Engineering a nanobody against a Bradyrhizobium thermonuclease family protein

The target is a thermonuclease family protein from Bradyrhizobium: MTRLSTAFILGILLSEPLAAAENIVGRASVVDGDTVEVHGTRIRLWGIDAPESDQLCRGGDSELYRCGQKAATALAGILYAIPRPLTCIPRDQDKYGRVVAECKLGDPGPDIAHWMVSHGYALDWPQYSSGRYAQAQRRAENASVGMWAGSFVEPRRYRSCVKAGGRPSQCSDLQPSGSRGRTGRVNSWLREGNQSGEIK

The starting binder is a nanobody, numbered sequentially along its chain: EVQLVESGGGLVQAGGSLRLFCAASGFTVSDYMMAWLRQAPGKRREWVALILNNGRAYYAKSVKDRFTISRDNAKNTVSLQMNSLKPEDTAIYFCAKSDGGDILKSGSWGQGTQVTVSS

Modelled complex:
């Protein structure tokens, strides 16, 4: 009596045709420091900007390190440490087809963009965040954590340099400009002369 | 050059239905994420439905299973079917085009259409 399949079809029938149609929920894999993937959907974390995958920064010892890779590794670390589904609320879609979204580990749970900024792995992007992460960024800067332990080129400036044909090493070491550049410690003459003597 | 004109709003009793329409000009709707936003009196603007350039749709929890976003690429229009309407759905509804950042802040949207749901 395979006619029970009719009742089964009603049970499978798209009784919730838009059930997948609210937040994006699932386990995430990391693409880079501000991009994850959930069920084949690339998600750009809303309101922050992390160093690019091949971007370098300078540590407190003025030595180059792979800060883009370190940001991605840190993001993977928090996703592993809190093994709950990521819950993402879409905000936009960019020209690369990525969904721009605000994401939490669980519901409720920590905002992973906030965590990234608080630990110095990403910057607040006030044009889109309206300063949502500005306090977290100030705390990270004041505590000299992550990128704030040394100096870095803002990811936007890095991207512009690479787009103009610069190599990653060149574009990671641009001179900061006033309000447009961001570095860890802003007093450059003290940094140049005193890095070996700084607090450890 | 980008223009978005919403229509189909009005007064409806709770439990009723409305269909909103958005006529777009100056761009192709299927090239962008399109959205329906709403703003109730004294409230912040919020999105209620999004449709990605590939046609996949997302909804706010408050409207899930009641609202359906769709588009007609031949007419260059986006629509919102609203069922089982509640008084809390009362708002001005806006059709919005993405700019790749935050649809609520830097997108383009029209003048809106009023939806009023009576109890």
């Amino acid at each position: 009596m395979t006619r029970l399949s009719t009742a089964f079809i009603l049970g499978i029938l798209l009784s919730e045709p838009l059930a997948a149609a609210e937040n994006i929920v699932g386990r995430a894999s990391v693409v880079d420091g501000d991009t994850v993937e959930v069920h084949g959907t690339r998600i750009r974390l809303w309101g922050i900007d992390a160093p690019e995958s091949d971007q370098l920064c300078r540590g407190g010892d003025s030595e180059l390190y792979r800060c883009g890779q370190k940001a991605a590794t840190a993001l993977a670390g928090i996703l592993y440490a809190i093994p709950r589904p990521l819950t993402c609320i879409p905000r936009d879609q960019d020209k690369y087809g990525r969904v721009v979204a605000e994401c939490k580990l669980g519901d409720p749970g920590p905002d992973i963009a906030h965590w990234m900024v608080s630990h110095g792995y990403a910057l607040d992007w006030p044009q889109y965040s309206s300063g949502r992460y500005a306090q977290a960024q100030r705390r990270a800067e004041n505590a000299s954590v992550g990128m704030w332990a040394g100096s870095f080129v803002e990811p936007r400036r890095y991207r512009s340099c690479v787009k103009a044909g610069g190599r990653p090493s060149q574009c990671s070491d641009l001179q900061p400009s006033g309000s447009r550049g961001r570095t860890g410690r802003v007093n450059s003459w003290l940094r140049e002369g005193n890095q070996s003597g700084e607090i450890k | 050059e980008v223009q978005l004109v919403e229509s189909g709003g009005g007064l409806v009793q709770a439990g009723g239905s409305l269909r909103l329409f958005c006529a777009a000009s100056g761009f192709t709707v299927s090239d962008y994420m399109m959205a329906w936003l709403r703003q109730a009196p004294g409230k912040r603007r919020e999105w209620v439905a999004l449709i990605l350039n590939n046609g996949r749709a997302y909804y706010a929890k408050s409207v899930k299973d009641r609202f359906t976003i769709s588009r007609d690429n031949a007419k260059n229009t986006v629509s919102l079917q609203m069922n089982s309407l509640k008084p809390e759905d009362t708002a001005i509804y806006f059709c919005a085009k993405s700019d790749g950042g935050d649809i609520l802040k830097s997108g383009s949207w029209g003048q809106g259409t009023q939806v009023t749901v009576s109890s």

All structures and binding effects described here are computed, not measured.

The first mutant carries L104R in the binder's CDR3, where leucine has no steady contact with the target. The mutation is predicted to hurt binding severely, so the starting design remains the baseline. No reliable bound structure emerges, leaving no contacts to explain the loss.

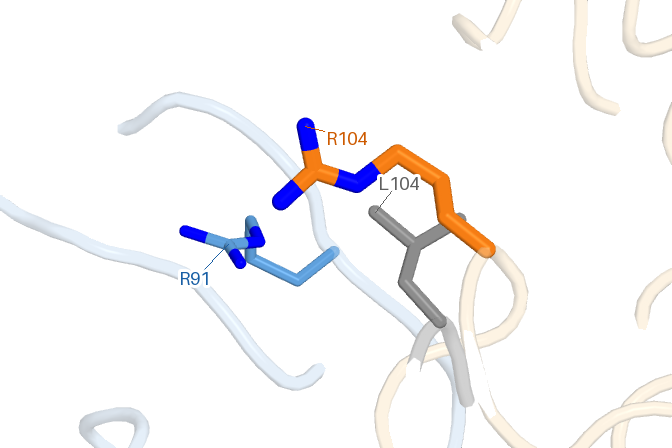
L104R near target R91, with the old side chain gray, the new one orange and target residues blue. Only one of the repeated predictions is pictured each time, with dashes for its possible hydrogen bonds; the text goes by what most predictions agree on, which may be fewer bonds.

The next mutation is I103V, at a CDR3 residue whose backbone hydrogen-bonds to target R91 and D92. According to the prediction, this mutant binds better, and it becomes the baseline. Valine keeps those bonds, while the pose shifts and binder S98 gains hydrogen bonds to target D92 and Q93. The smaller side chain, still β-branched, may let the loop settle more comfortably.

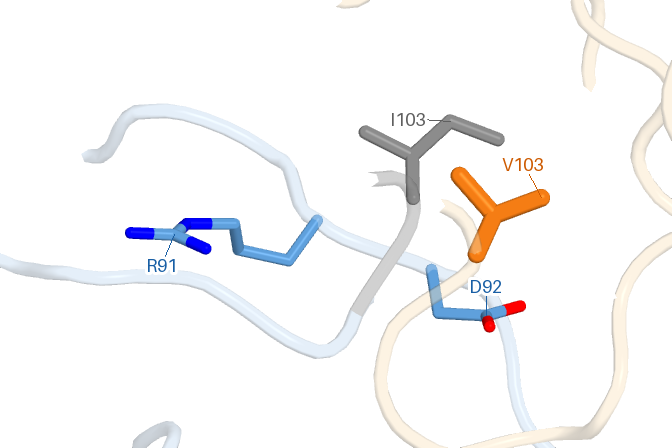
I103V beside target R91 and D92.

L104R is now tried alongside V103, in a binder whose L104 just grazes target R91. The computed effect is strongly unfavorable, and the baseline stands. The mutant cannot be placed on the target with confidence, so valine next door is not enough to accommodate the arginine.

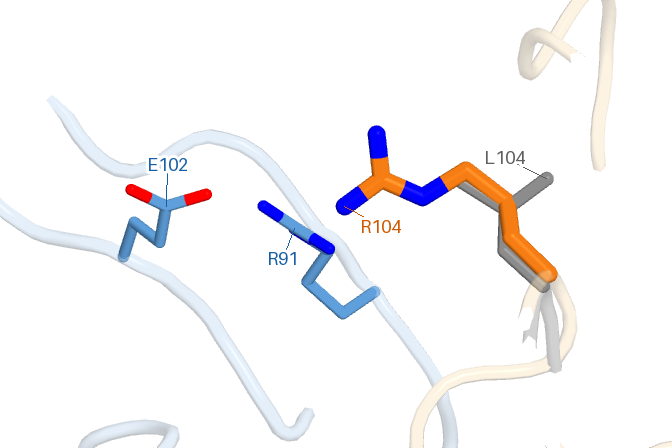
L104R laid onto the baseline pose, near target R91 and E102.

G101K puts lysine in place of a CDR3 glycine whose backbone hydrogen-bonds to target D92. The change is neutral for predicted binding and is not kept. Lysine retains that bond and rests against target Y128, but binder S98 loses its bond to the backbone of target Q93. Gain and loss may cancel.

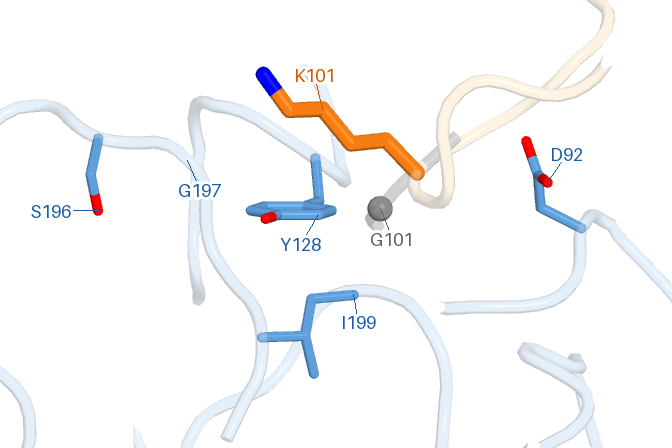
G101K with target D92, Y128, G197 and I199.

D99F replaces a CDR3 aspartate that lies close to another negative charge, target D92. The mutant falls far short of the baseline in modelled binding and is discarded. It yields no dependable pose. Phenylalanine removes the charge, but its ring may be too bulky or too nonpolar for this spot.

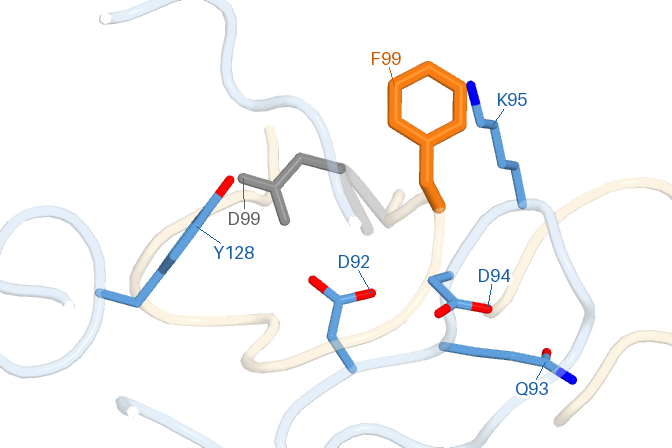
D99F laid onto the baseline pose, near target D92, Q93, D94 and Y128.

D99N changes the same aspartate, still beside target D92, to its amide. This is predicted to help binding, and the mutant becomes the baseline. N99 makes no steady target contact, and the binder even loses the G101 bond to target D92 and the packing of D102 against target R91. The likely benefit is relief of charge repulsion by a residue that, unlike phenylalanine, stays small and polar.

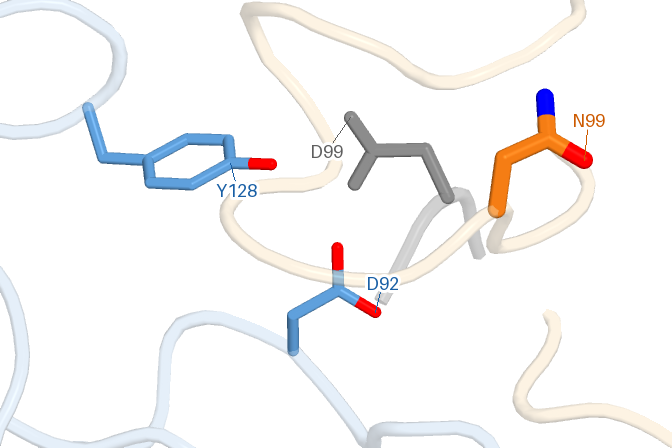
D99N near target D92 and Y128.

G101H alters a glycine that now only brushes target W46, D92, V100 and Y128. By the prediction, the mutant binds about as well as the baseline, which is retained. In a shifted pose, H101 bonds through its backbone to target D92 and lies against target Y128 and I199, and packing increases elsewhere. The contacts do not explain why no benefit follows.

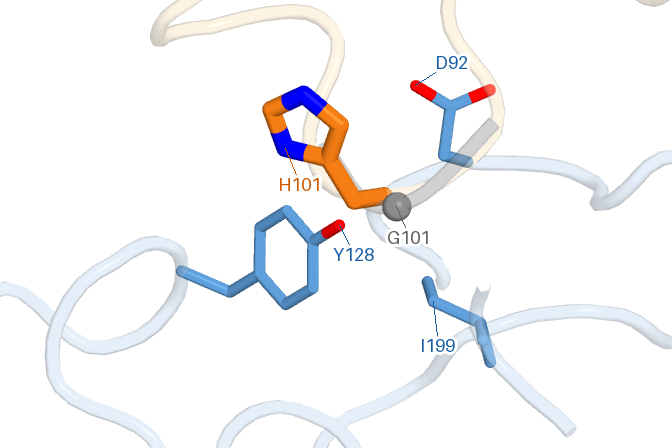
G101H with target D92, Y128 and I199.

The next mutant combines N54S, G100S, D102S and V103L. Binder N54 has no steady contact, and G100 skims the target around D92. Binder D102 hydrogen-bonds to target W46 and forms a salt bridge with target R91; its backbone and that of V103 grip the target's R91–D92 segment. The predicted effect is very unfavorable, and the set is dropped. No trustworthy pose results. Losing the D102 carboxylate is a plausible cause, but no mutation is isolated.

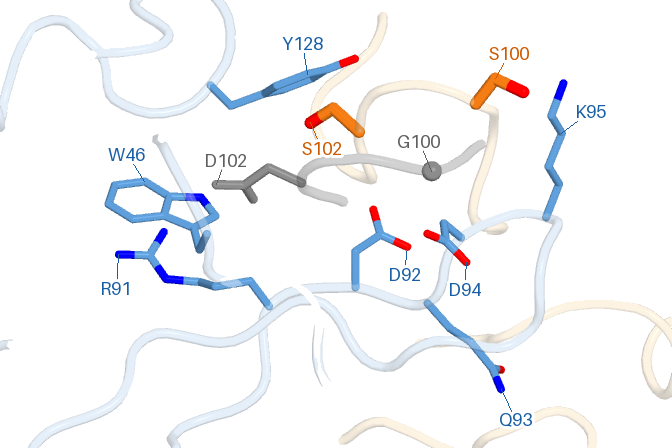
D102S and G100S laid onto the baseline pose, near target W46, R91, D92 and Q93.

D31K and N53S are then combined with D102S and V103L. Binder D31 in CDR1 has no steady contact, N53 in CDR2 hydrogen-bonds to target Q93, and D102 and V103 engage target W46, R91 and D92. Together the mutations are a major setback for computed binding, and the baseline holds. The pose is again uncertain. The recurring pair, D102S and V103L, falls under suspicion, though their effects cannot be separated.

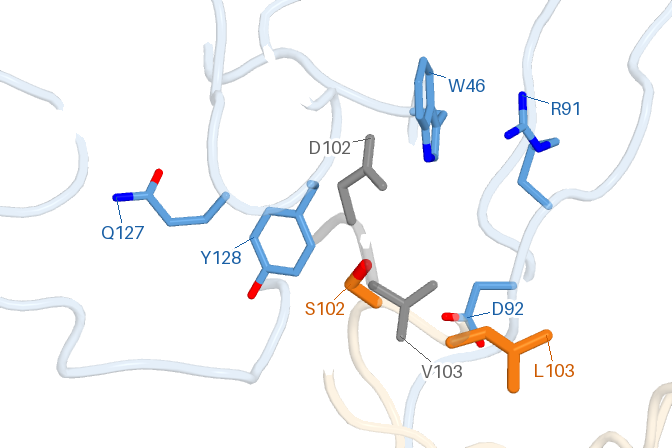
D102S and V103L with target W46, R91, D92 and Y128.

Another mutant joins N53S, Y58H, Y59L and G100Q. In CDR2, N53 bonds to target Q93, Y58 covers target A21, I24 and P90, and Y59 leans on target A20; binder G100 makes only glancing contact. The mutant greatly underperforms the baseline in predicted binding and is set aside. Yet S53 keeps the bonds to target Q93, H58 and L59 bond to the backbone of target A21, and Q100 reaches target D92, D94 and K95. These contacts do not account for the loss, though giving up large aromatic rings or a flexible glycine may contribute.

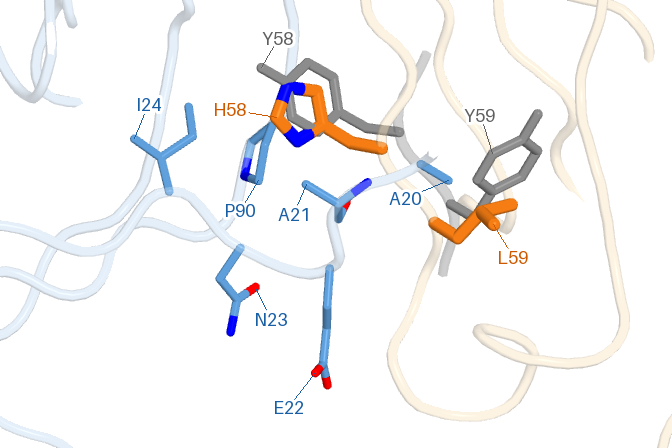
Y58H and Y59L with target A20, A21, I24 and P90.

G101K is next tried with N99 present, where the glycine lightly touches target W46, D92, V100 and Y128. It appears binding-neutral in the prediction and is not adopted. Lysine meets target Y128 and the binder's N99 backbone bonds to target D92, but binder S98 loses its bonds to target D92 and Q93. This again looks like an even trade.

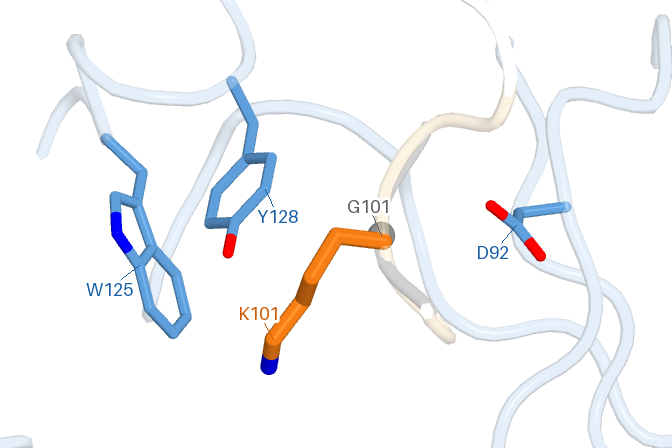
G101K near target D92, W125 and Y128, with the baseline binder laid onto the new pose.

A57T, Y58F, G101K and L104R now come together. Binder A57 grazes target A21, Y58 covers target A21, I24 and P90, G101 makes only light contacts, and L104 has no steady partner. According to the prediction, this mutant binds better, and all four mutations enter the baseline.

T57 still only grazes target A21, while F58 adds target N23 to the ring's contacts. K101 lies against target Y128 and I199 and hydrogen-bonds to target D92 and G197. R104 packs against target R91, despite their like charges, and forms a salt bridge with target E102. Elsewhere, binder R56 gains a bond to target T41, while binder S98 loses its hydrogen bonds and binder D102 its salt bridge. Since L104R alone was strongly unfavorable in earlier baselines and G101K alone was neutral, context seems decisive. The accompanying mutations, or the earlier D99N, may let arginine reach its acidic partner, but none can be credited individually.

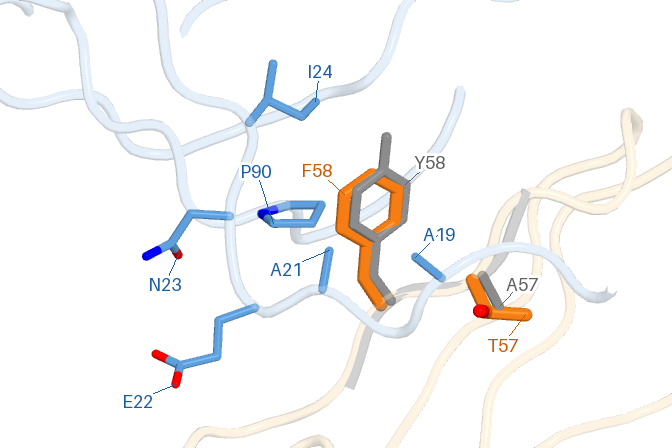
Y58F and A57T with target A21, N23, I24 and P90.

R56K changes the CDR2 arginine that hydrogen-bonds to target T41. It has essentially no computed effect, and arginine stays. The shorter lysine scarcely reaches target T41, suggesting that this hydrogen bond contributes little.

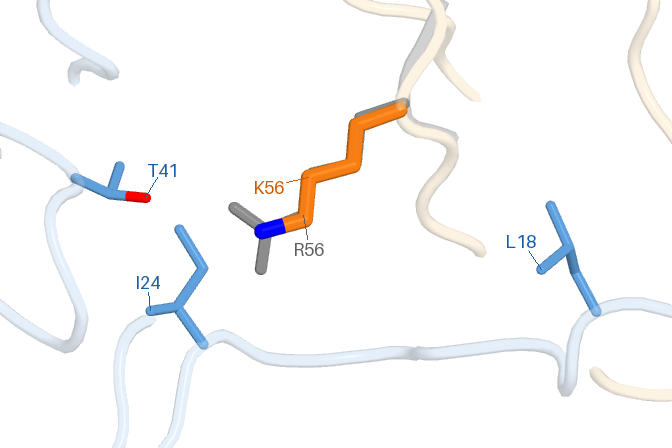
R56K near target L18, I24 and T41.

The next mutant pairs N53D and R56K with the reversions V103I and R104L. Binder N53 bonds to target Q93, R56 to target T41 and V103 to target R91 and D92, while R104 pairs with target E102. The combination is a setback for predicted binding and is not kept. D53 and I103 preserve the hydrogen bonds at their positions, and binder D102 regains its salt bridge, but L104 has no steady contact and K101 leaves target I199. Because R56K alone is neutral, the cost probably lies in the reversions or the new charge at binder position 53.

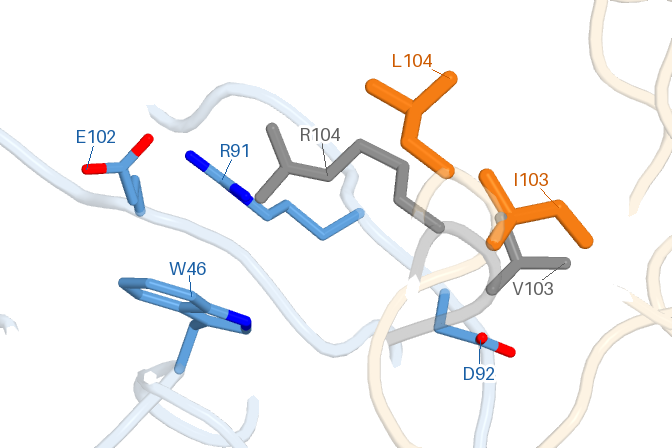
V103I and R104L with target W46, R91, D92 and E102.

K105T shortens a CDR3 residue that rests on target Y128 and hydrogen-bonds to target S130. The mutant roughly matches the baseline in modelled binding, and lysine is retained. Threonine makes no steady contact, so those interactions appear dispensable, perhaps because water serves as well as a hydrogen-bonding partner.

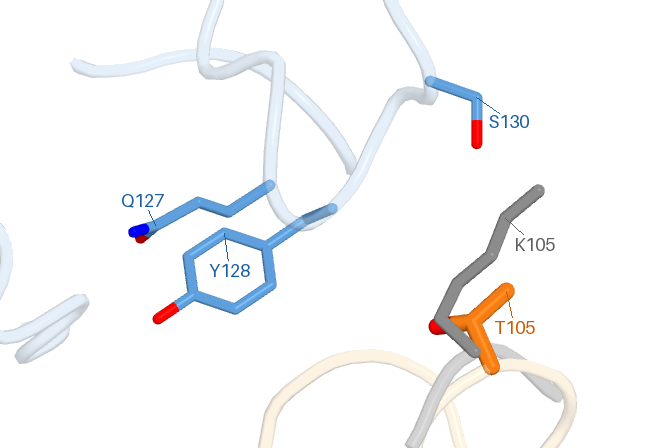
K105T near target Q127, Y128 and S130.

F58Y, G100S, D102S and K105R are tested together. Binder F58 covers the patch around target I24 and P90, G100 and D102 bond to target D92, D102 also engages target W46, and K105 touches target Y128 and S130. The set is predicted to hurt binding badly, and the baseline is unchanged. No convincing pose is found. Every mutant containing D102S has fared this way, which implicates that mutation, although it always has company.

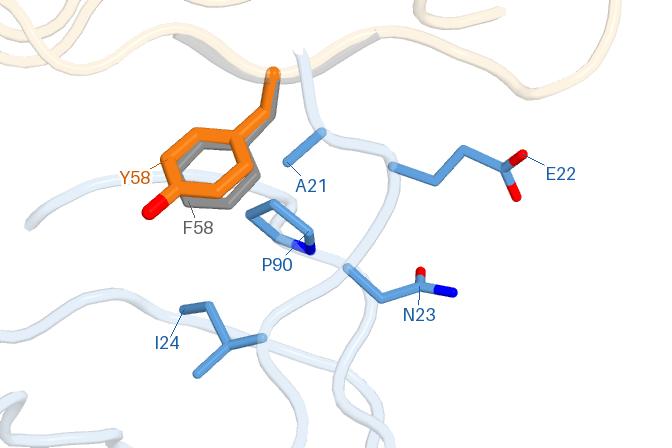
F58Y laid onto the baseline pose, near target A21, N23, I24 and P90.

Another combination is M33K, F58W, Y59D and S98H. Binder M33 in CDR1 packs against target D92 and Q93, which S98 only brushes. Binder F58 covers target A21, N23, I24 and P90, and Y59 meets target A20 and A21. By the prediction, the mutant binds far worse than the baseline, and it is rejected. Without a reliable pose the cause is unresolved, though new charges at packing positions and larger side chains could each disturb the fit.

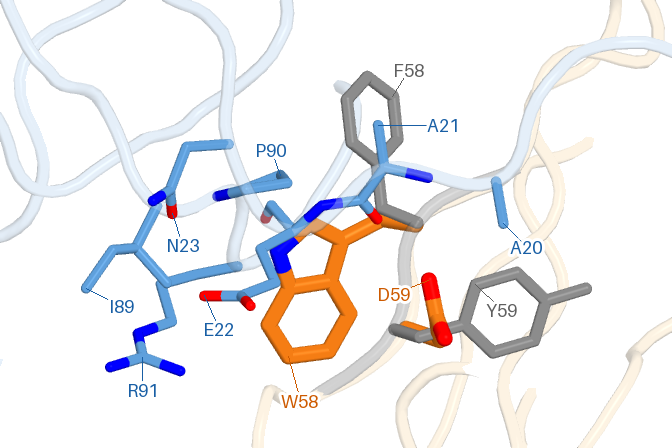
F58W and Y59D laid onto the baseline pose, near target A20, A21, N23 and P90.

The best design overall carries A57T, Y58F, D99N, G101K, I103V and L104R. Its interface is modelled with confidence, and it is predicted to bind far better than the starting nanobody.

Its sequence is: EVQLVESGGGLVQAGGSLRLFCAASGFTVSDYMMAWLRQAPGKRREWVALILNNGRTFYAKSVKDRFTISRDNAKNTVSLQMNSLKPEDTAIYFCAKSNGKDVRKSGSWGQGTQVTVSS

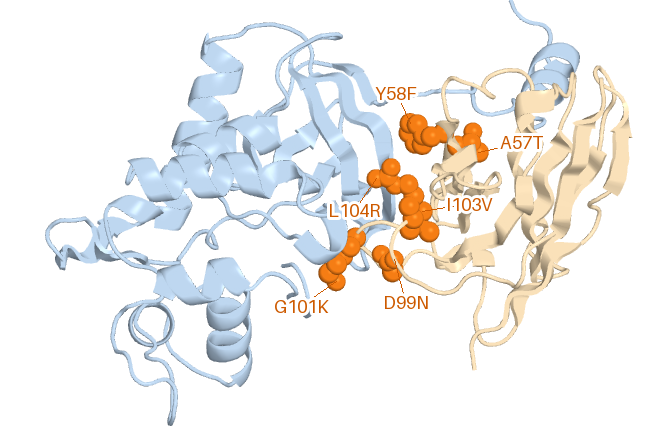
The final complex, with the target pale blue, the binder pale orange and the mutated side chains as orange spheres.

Against this target, the predictions favor a CDR3 whose backbone, from binder positions 99 to 103, hydrogen-bonds to the target strand at R91 and D92. The clearest side-chain preferences are a small, neutral, polar residue at 99 and valine at 103. Aspartate at binder position 102, facing target W46, appears worth preserving. Binder K101, reaching target Y128 and I199, and binder R104, pairing with target E102, are favored only within the combination that includes T57 and F58.

The favored designs also keep an aromatic ring at binder position 58 over target I24 and P90, tyrosine at 59 beside target A20 and A21, and binder M33, L52 and N53 around target Q93. Binder positions 56 and 105 each tolerate the single mutation tried. The predictions argue against a negative charge or a bulky ring at binder position 99, arginine at 104 without its supporting context, and combinations that replace binder D102 or Y59. Added contacts alone do not ensure better predicted binding.